Designing an antibody against a Streptomyces peptidoglycan binding-like domain-containing protein

The target is a peptidoglycan binding-like domain-containing protein from Streptomyces, possibly a single domain of it: MRFNPTALKAAAVATLAAATLGGALAAPASAAPGVPTISVGSKSTHGVWCVQKAVNNWAERTGHGRPLGEDGVFGAGTKAWVVKFQVASGLNNDGKVGPQTGKSILDNAGGYRNYCWTYVPSPN

The starting antibody Fv, with its heavy and light chains each numbered sequentially: VH: EVQLVESGGGLVQPGGSLRLSCATSGYLSSSDYMHWMRQAPGKGLEWVAGISLRDGSTSYADSVKGRFTISVDKSKNTLYLQMNSLRAEDTAVYYCARVTTSYIGGTYISEEVWGQGTLVTVSS VL: DIQMTQSPSSLSASVGDRVTITCRASQDIVSELNWYQQKPGKAPKLLIYYASSLASGVPSRFSGSGSGTDYTLTISSLQPEDFATYYCQQDLKPPRTFGAGTKVEIK

All structures and effects described here come from computer prediction, and none has been measured.

Problem. What does the substitution heavy S52L, in CDR-H2, do to the starting design?

Solution. It is predicted to impair binding severely. Heavy Ser52 rests against target Arg61, whereas the leucine variant has no reliable pose. A branched, nonpolar side chain may need more room than this spot offers.

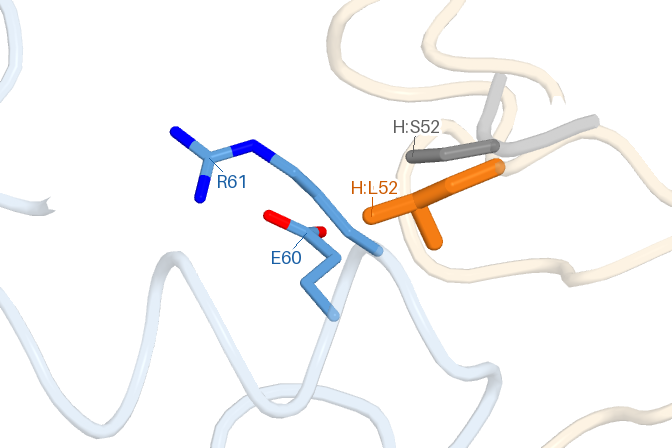
Heavy S52L is laid onto the earlier pose near target Glu60 and Arg61, with the old side chain gray, the new one orange and target residues blue. In every panel, a dashed line is a polar contact in that particular model; the text goes by what most predictions agree on, which may be fewer bonds.

Problem. How does the starting design respond to heavy T101N, in CDR-H3?

Solution. Computed binding goes down sharply, and the substitution is dropped. Heavy Thr101 packs against His64 in a target loop. Asparagine trades its compact branch for a longer polar amide, but in this background the complex is too uncertain to show why that matters.

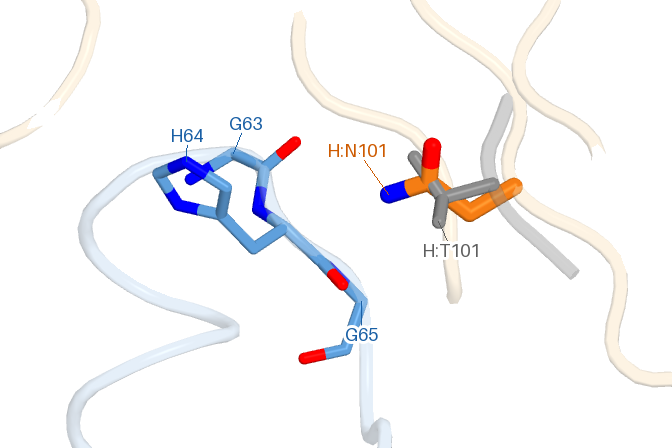
Heavy T101N is overlaid on the earlier pose beside target Gly63, His64 and Gly65.

Problem. What happens with heavy Y33L, in CDR-H1?

Solution. The substitution is predicted to impair binding greatly, so the starting design stays. Heavy Tyr33 lies across target Arg61, Thr62 and Gly63, where a helix gives way to a loop. With leucine, no dependable pose emerges, perhaps because it cannot cover that stretch as a flat ring does.

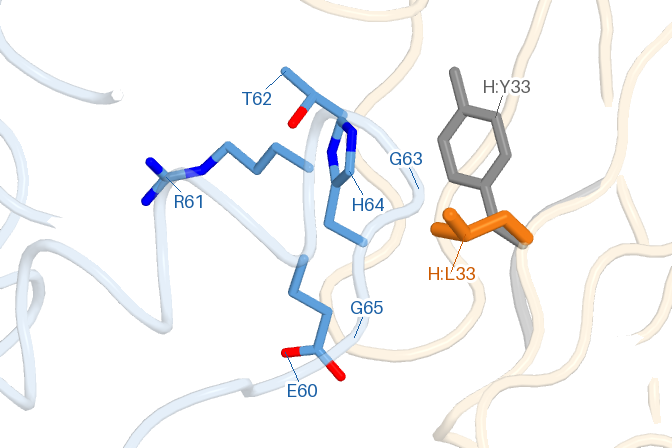
Heavy Y33L is placed on the earlier pose, facing target Glu60 through Gly65.

Problem. What is the effect of heavy S57H, in CDR-H2?

Solution. Computed binding goes up, and this becomes the best design so far. Both serine and histidine touch target Arg61, but a ring plausibly gives the arginine a broader surface to lie against. Heavy Arg54 also ceases to sit close to the like-charged target Arg66, which may contribute.

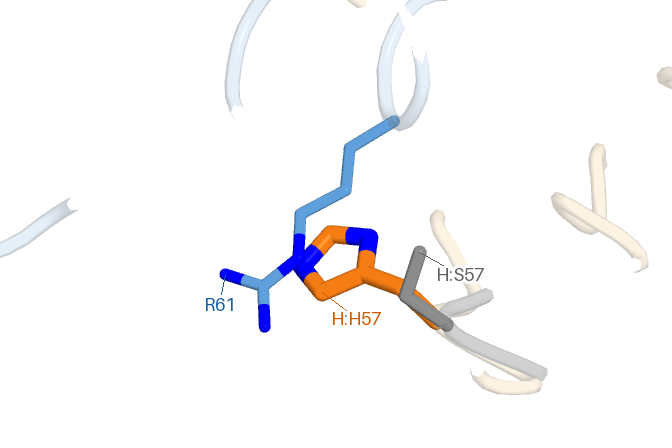
Heavy S57H is shown with target Arg61.

Problem. With heavy His57 in place, how does light L92M, in CDR-L3, fare?

Solution. It is predicted to impair binding and is set aside. In this design light Leu92 packs against target Ala88, while methionine also reaches Trp58, Lys84 and Val87. The wider contact does not explain the loss, although holding a flexible side chain still may carry a cost.

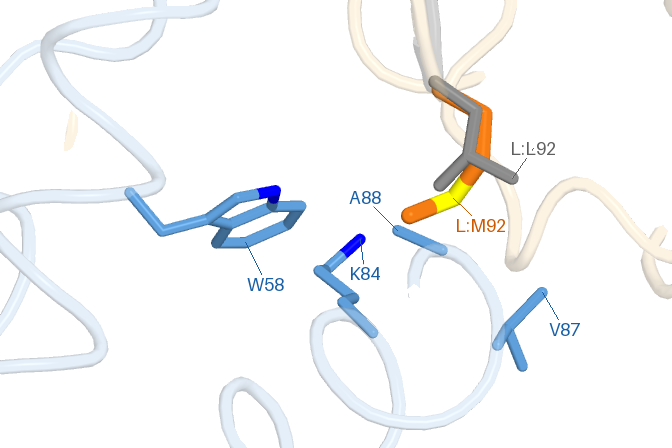
Light L92M is shown among target Trp58, Lys84, Val87 and Ala88.

Problem. What follows from heavy Y108W, in CDR-H3?

Solution. Computed binding falls far below that of the best design so far. Heavy Tyr108 only grazes target His64, yet the tryptophan variant cannot be placed with confidence. The larger ring may crowd the interface or disturb the shape of CDR-H3.

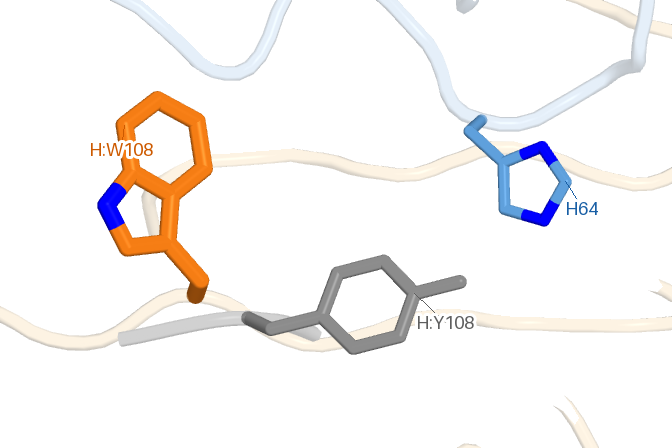
Heavy Y108W is superimposed on the earlier pose near target His64.

Problem. Does heavy S31N, in CDR-H1, make a difference?

Solution. Computed binding holds about level, and serine stays. Either residue merely brushes target Glu60, so the amide seems to find no useful partner. Heavy Arg54 is again close to target Arg66, with no evident penalty, which suggests that their separation was not the main reason for the S57H gain.

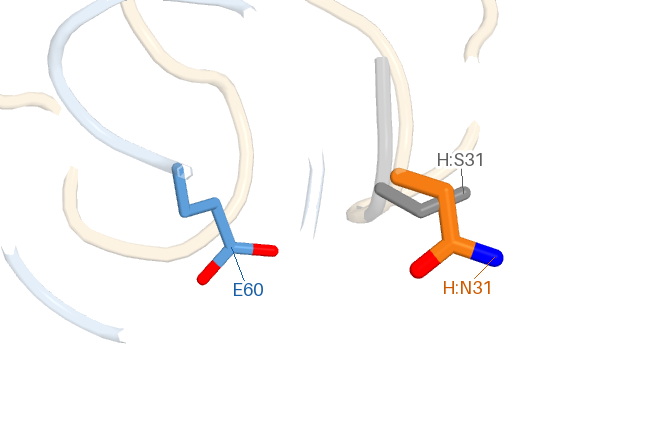
Heavy S31N is shown with target Glu60.

Problem. What does light Y50W, in CDR-L2, do?

Solution. This substitution is predicted to impair binding badly and is discarded. Light Tyr50 makes only glancing contact with target Lys84, and tryptophan leaves the pose unresolved. Added bulk could disturb the neighboring salt bridge between light Glu32 and that lysine, though this is conjecture.

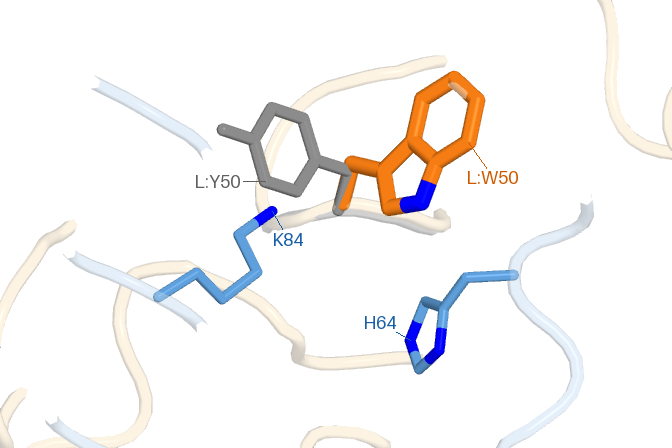
Light Y50W is laid onto the earlier pose near target His64 and Lys84.

Problem. What does heavy Y33L do now that the design carries heavy His57?

Solution. Once more computed binding goes down steeply, and tyrosine stays. Its packing against target Arg61, Thr62 and Gly63 gives way to an uncertain complex. The same result in both backgrounds strengthens the inference that the ring matters here.

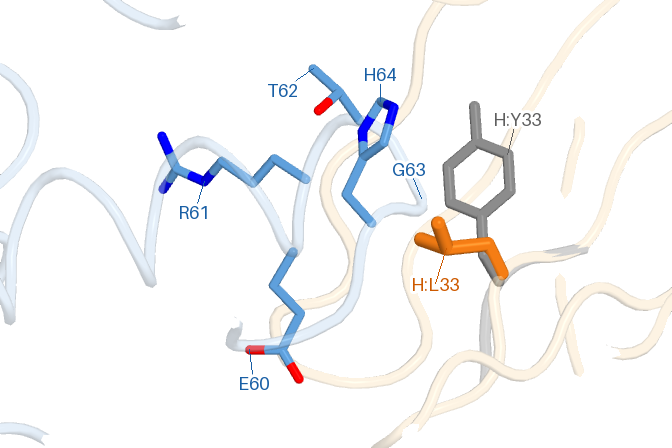
Heavy Y33L is overlaid on the earlier pose beside target Glu60 through His64.

Problem. How does light R96K, in CDR-L3, compare with the best design so far?

Solution. It is predicted to improve binding and is carried forward. Light Arg96 has no persistent contact with the target, but lysine donates a hydrogen bond to the backbone of target Thr62. Heavy Thr101 also gains one to the backbone of target Gly65. The charge is unchanged, so the smaller amine probably fits better at the end of this helix.

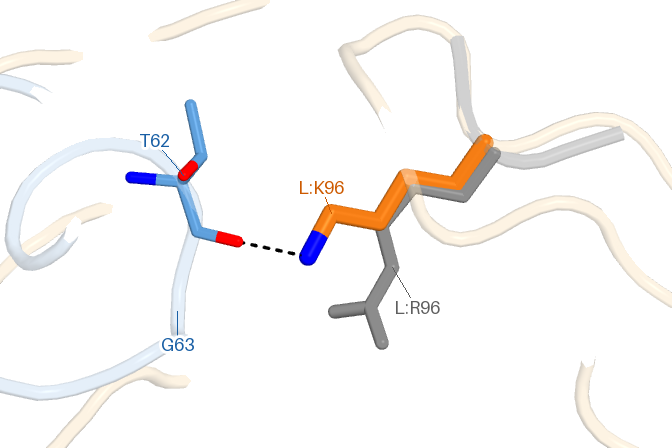
Light R96K is shown with target Thr62 and Gly63.

Problem. Building on light Lys96, what comes of light D91Y, in CDR-L3?

Solution. Computed binding goes down, so aspartate remains. Both residues bond to target His64 through their own backbone, and tyrosine adds packing against it. These contacts do not account for the decline. Possibly the small acidic side chain helps organize the surrounding loops.

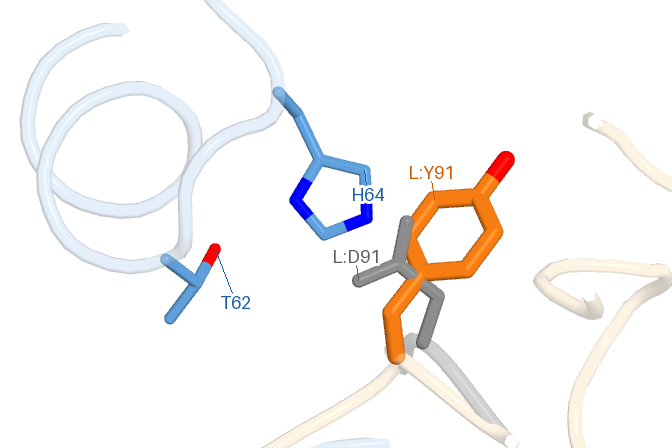
Light D91Y is shown with target Thr62 and His64.

Problem. What is the result of heavy T101N + light D28E, in CDR-H3 and CDR-L1?

Solution. The pair is predicted to improve binding and becomes the best design so far. Heavy Asn101 keeps threonine's packing against target His64, while the hydrogen bond to the target backbone moves from Gly65 to Gly63. Light Asp28 scarcely reaches target Val87, but the longer glutamate packs against it.

Neither substitution can take the credit alone. T101N fared very poorly on the starting design, so its effect appears to depend on context, which now includes heavy His57, light Lys96 and light Glu28.

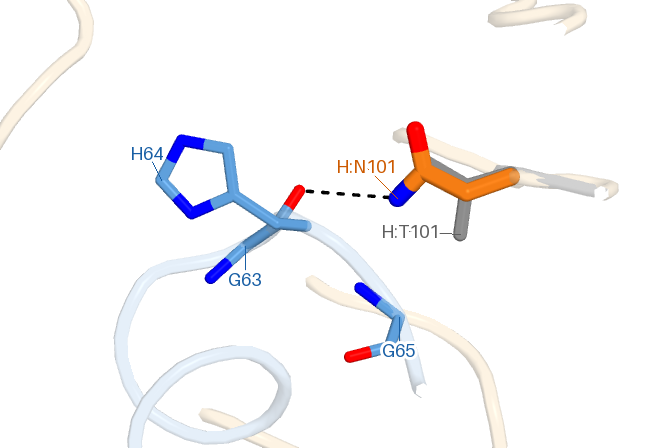
Heavy T101N is shown with target Gly63, His64 and Gly65.

Problem. With that pair in place, what does heavy Y103W, in CDR-H3, change?

Solution. Computed binding is about the same, and tyrosine is retained. Heavy Tyr103 hydrogen-bonds to the backbone of target His64 and packs against His64, Arg66, Pro67 and Trp81. Tryptophan keeps only the Pro67 contact.

Elsewhere, heavy Tyr108 gains hydrogen bonds to the backbone of target His64 and Arg66, heavy Asn101 packs against target Gly65, and heavy Arg54 is no longer near target Arg66. Light Lys93 loses its hydrogen bond to the backbone of target Ala88, and light Pro94 loses touch with target Thr62. The gains and losses seem to cancel.

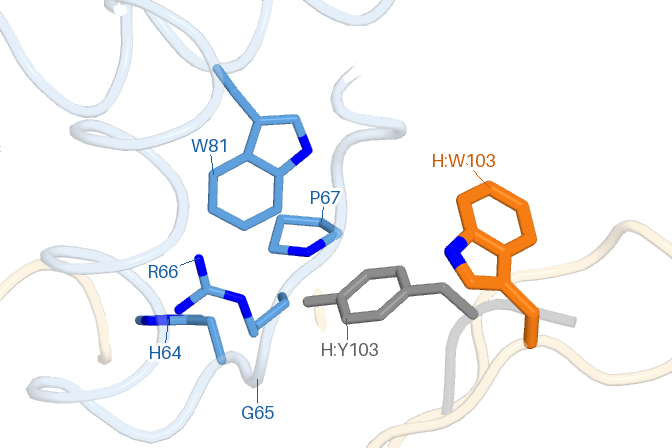
Heavy Y103W is shown with target His64, Gly65, Arg66, Pro67 and Trp81.

Problem. What effect does heavy S30T, in CDR-H1, have?

Solution. This step leaves computed binding essentially unchanged and is not adopted. Serine and threonine both just skim target Glu60, so the extra methyl group apparently has little to pack against.

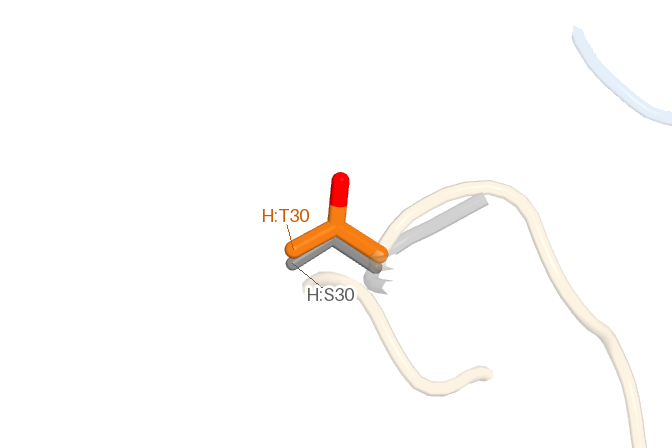
Heavy S30T is shown with no target residue near enough to draw.

Problem. How does heavy H57Y, in CDR-H2, turn out?

Solution. No clear change in binding is predicted, and histidine stays. Tyrosine packs against target Arg61 as histidine does. Taken with the earlier gain over serine, this suggests that the position rewards a ring more than any chemistry peculiar to histidine.

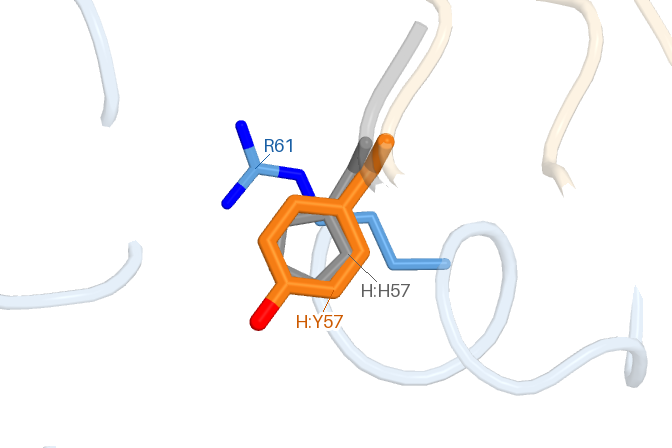
Heavy H57Y is shown with target Arg61.

Problem. What happens with light V30W, in CDR-L1?

Solution. Computed binding goes down drastically, so valine is kept. Light Val30 nestles against Lys84 and Val87 on a target helix, while the tryptophan variant yields no trustworthy pose. The large ring probably does not fit so close to the helix.

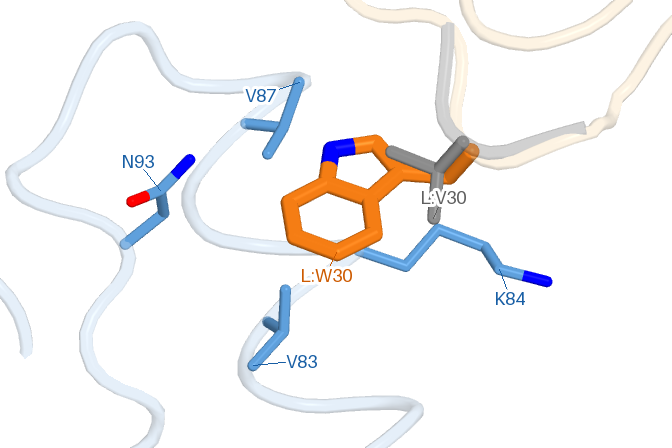
Light V30W is superimposed on the earlier pose near target Val83, Lys84, Val87 and Asn93.

The best design overall carries heavy S57H + heavy T101N + light D28E + light R96K. It has a confidently modelled interface and is predicted to bind far better than the starting design.

Its sequence is: VH: EVQLVESGGGLVQPGGSLRLSCATSGYLSSSDYMHWMRQAPGKGLEWVAGISLRDGHTSYADSVKGRFTISVDKSKNTLYLQMNSLRAEDTAVYYCARVTNSYIGGTYISEEVWGQGTLVTVSS VL: DIQMTQSPSSLSASVGDRVTITCRASQEIVSELNWYQQKPGKAPKLLIYYASSLASGVPSRFSGSGSGTDYTLTISSLQPEDFATYYCQQDLKPPKTFGAGTKVEIK

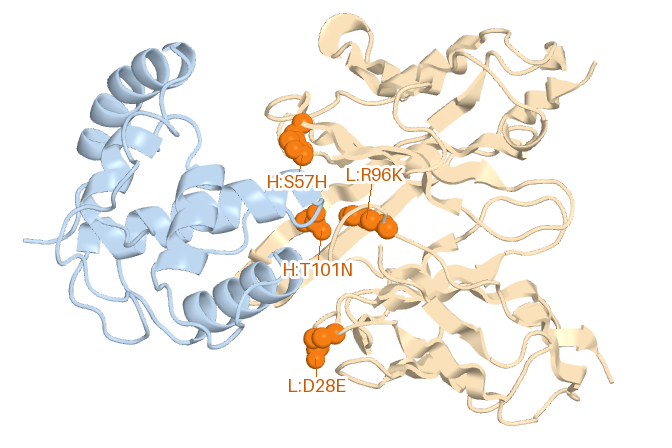
The whole final complex is shown with the target pale blue, the binder pale orange and the side chains that differ from the start as orange spheres.

At the target helix bearing Glu60 and Arg61, the predictions favor complementary charges and flat rings. Heavy Arg54 pairs with Glu60 and heavy Asp55 with Arg61, while heavy Tyr33 and a histidine or tyrosine at heavy 57 pack against Arg61.

From target Thr62 to Pro67, they favor hydrogen bonds to the backbone, supplied by light Lys96, heavy Tyr103 and, in this background, heavy Asn101. Tryptophan serves about as well at heavy 103. Target His64 is central, with packing from heavy Asn101 and Tyr103 and hydrogen bonds from light Glu32 and the backbone of light Asp91.

At the helix bearing target Lys84, Val87 and Ala88, the favored design has an acid, light Glu32, for the lysine and modest aliphatic side chains, light Val30 and Leu92, for the nonpolar surface. Light Glu28 and Lys93 add contacts there.

The predictions argue against leucine at heavy 33 or 52, tryptophan at heavy 108 or light 30 or 50, tyrosine at light 91 and methionine at light 92. The small changes tried at heavy 30 and 31 offer little. Overall, they favor side chains that fit the available space and reach the target's exposed backbone over those that simply touch more of it.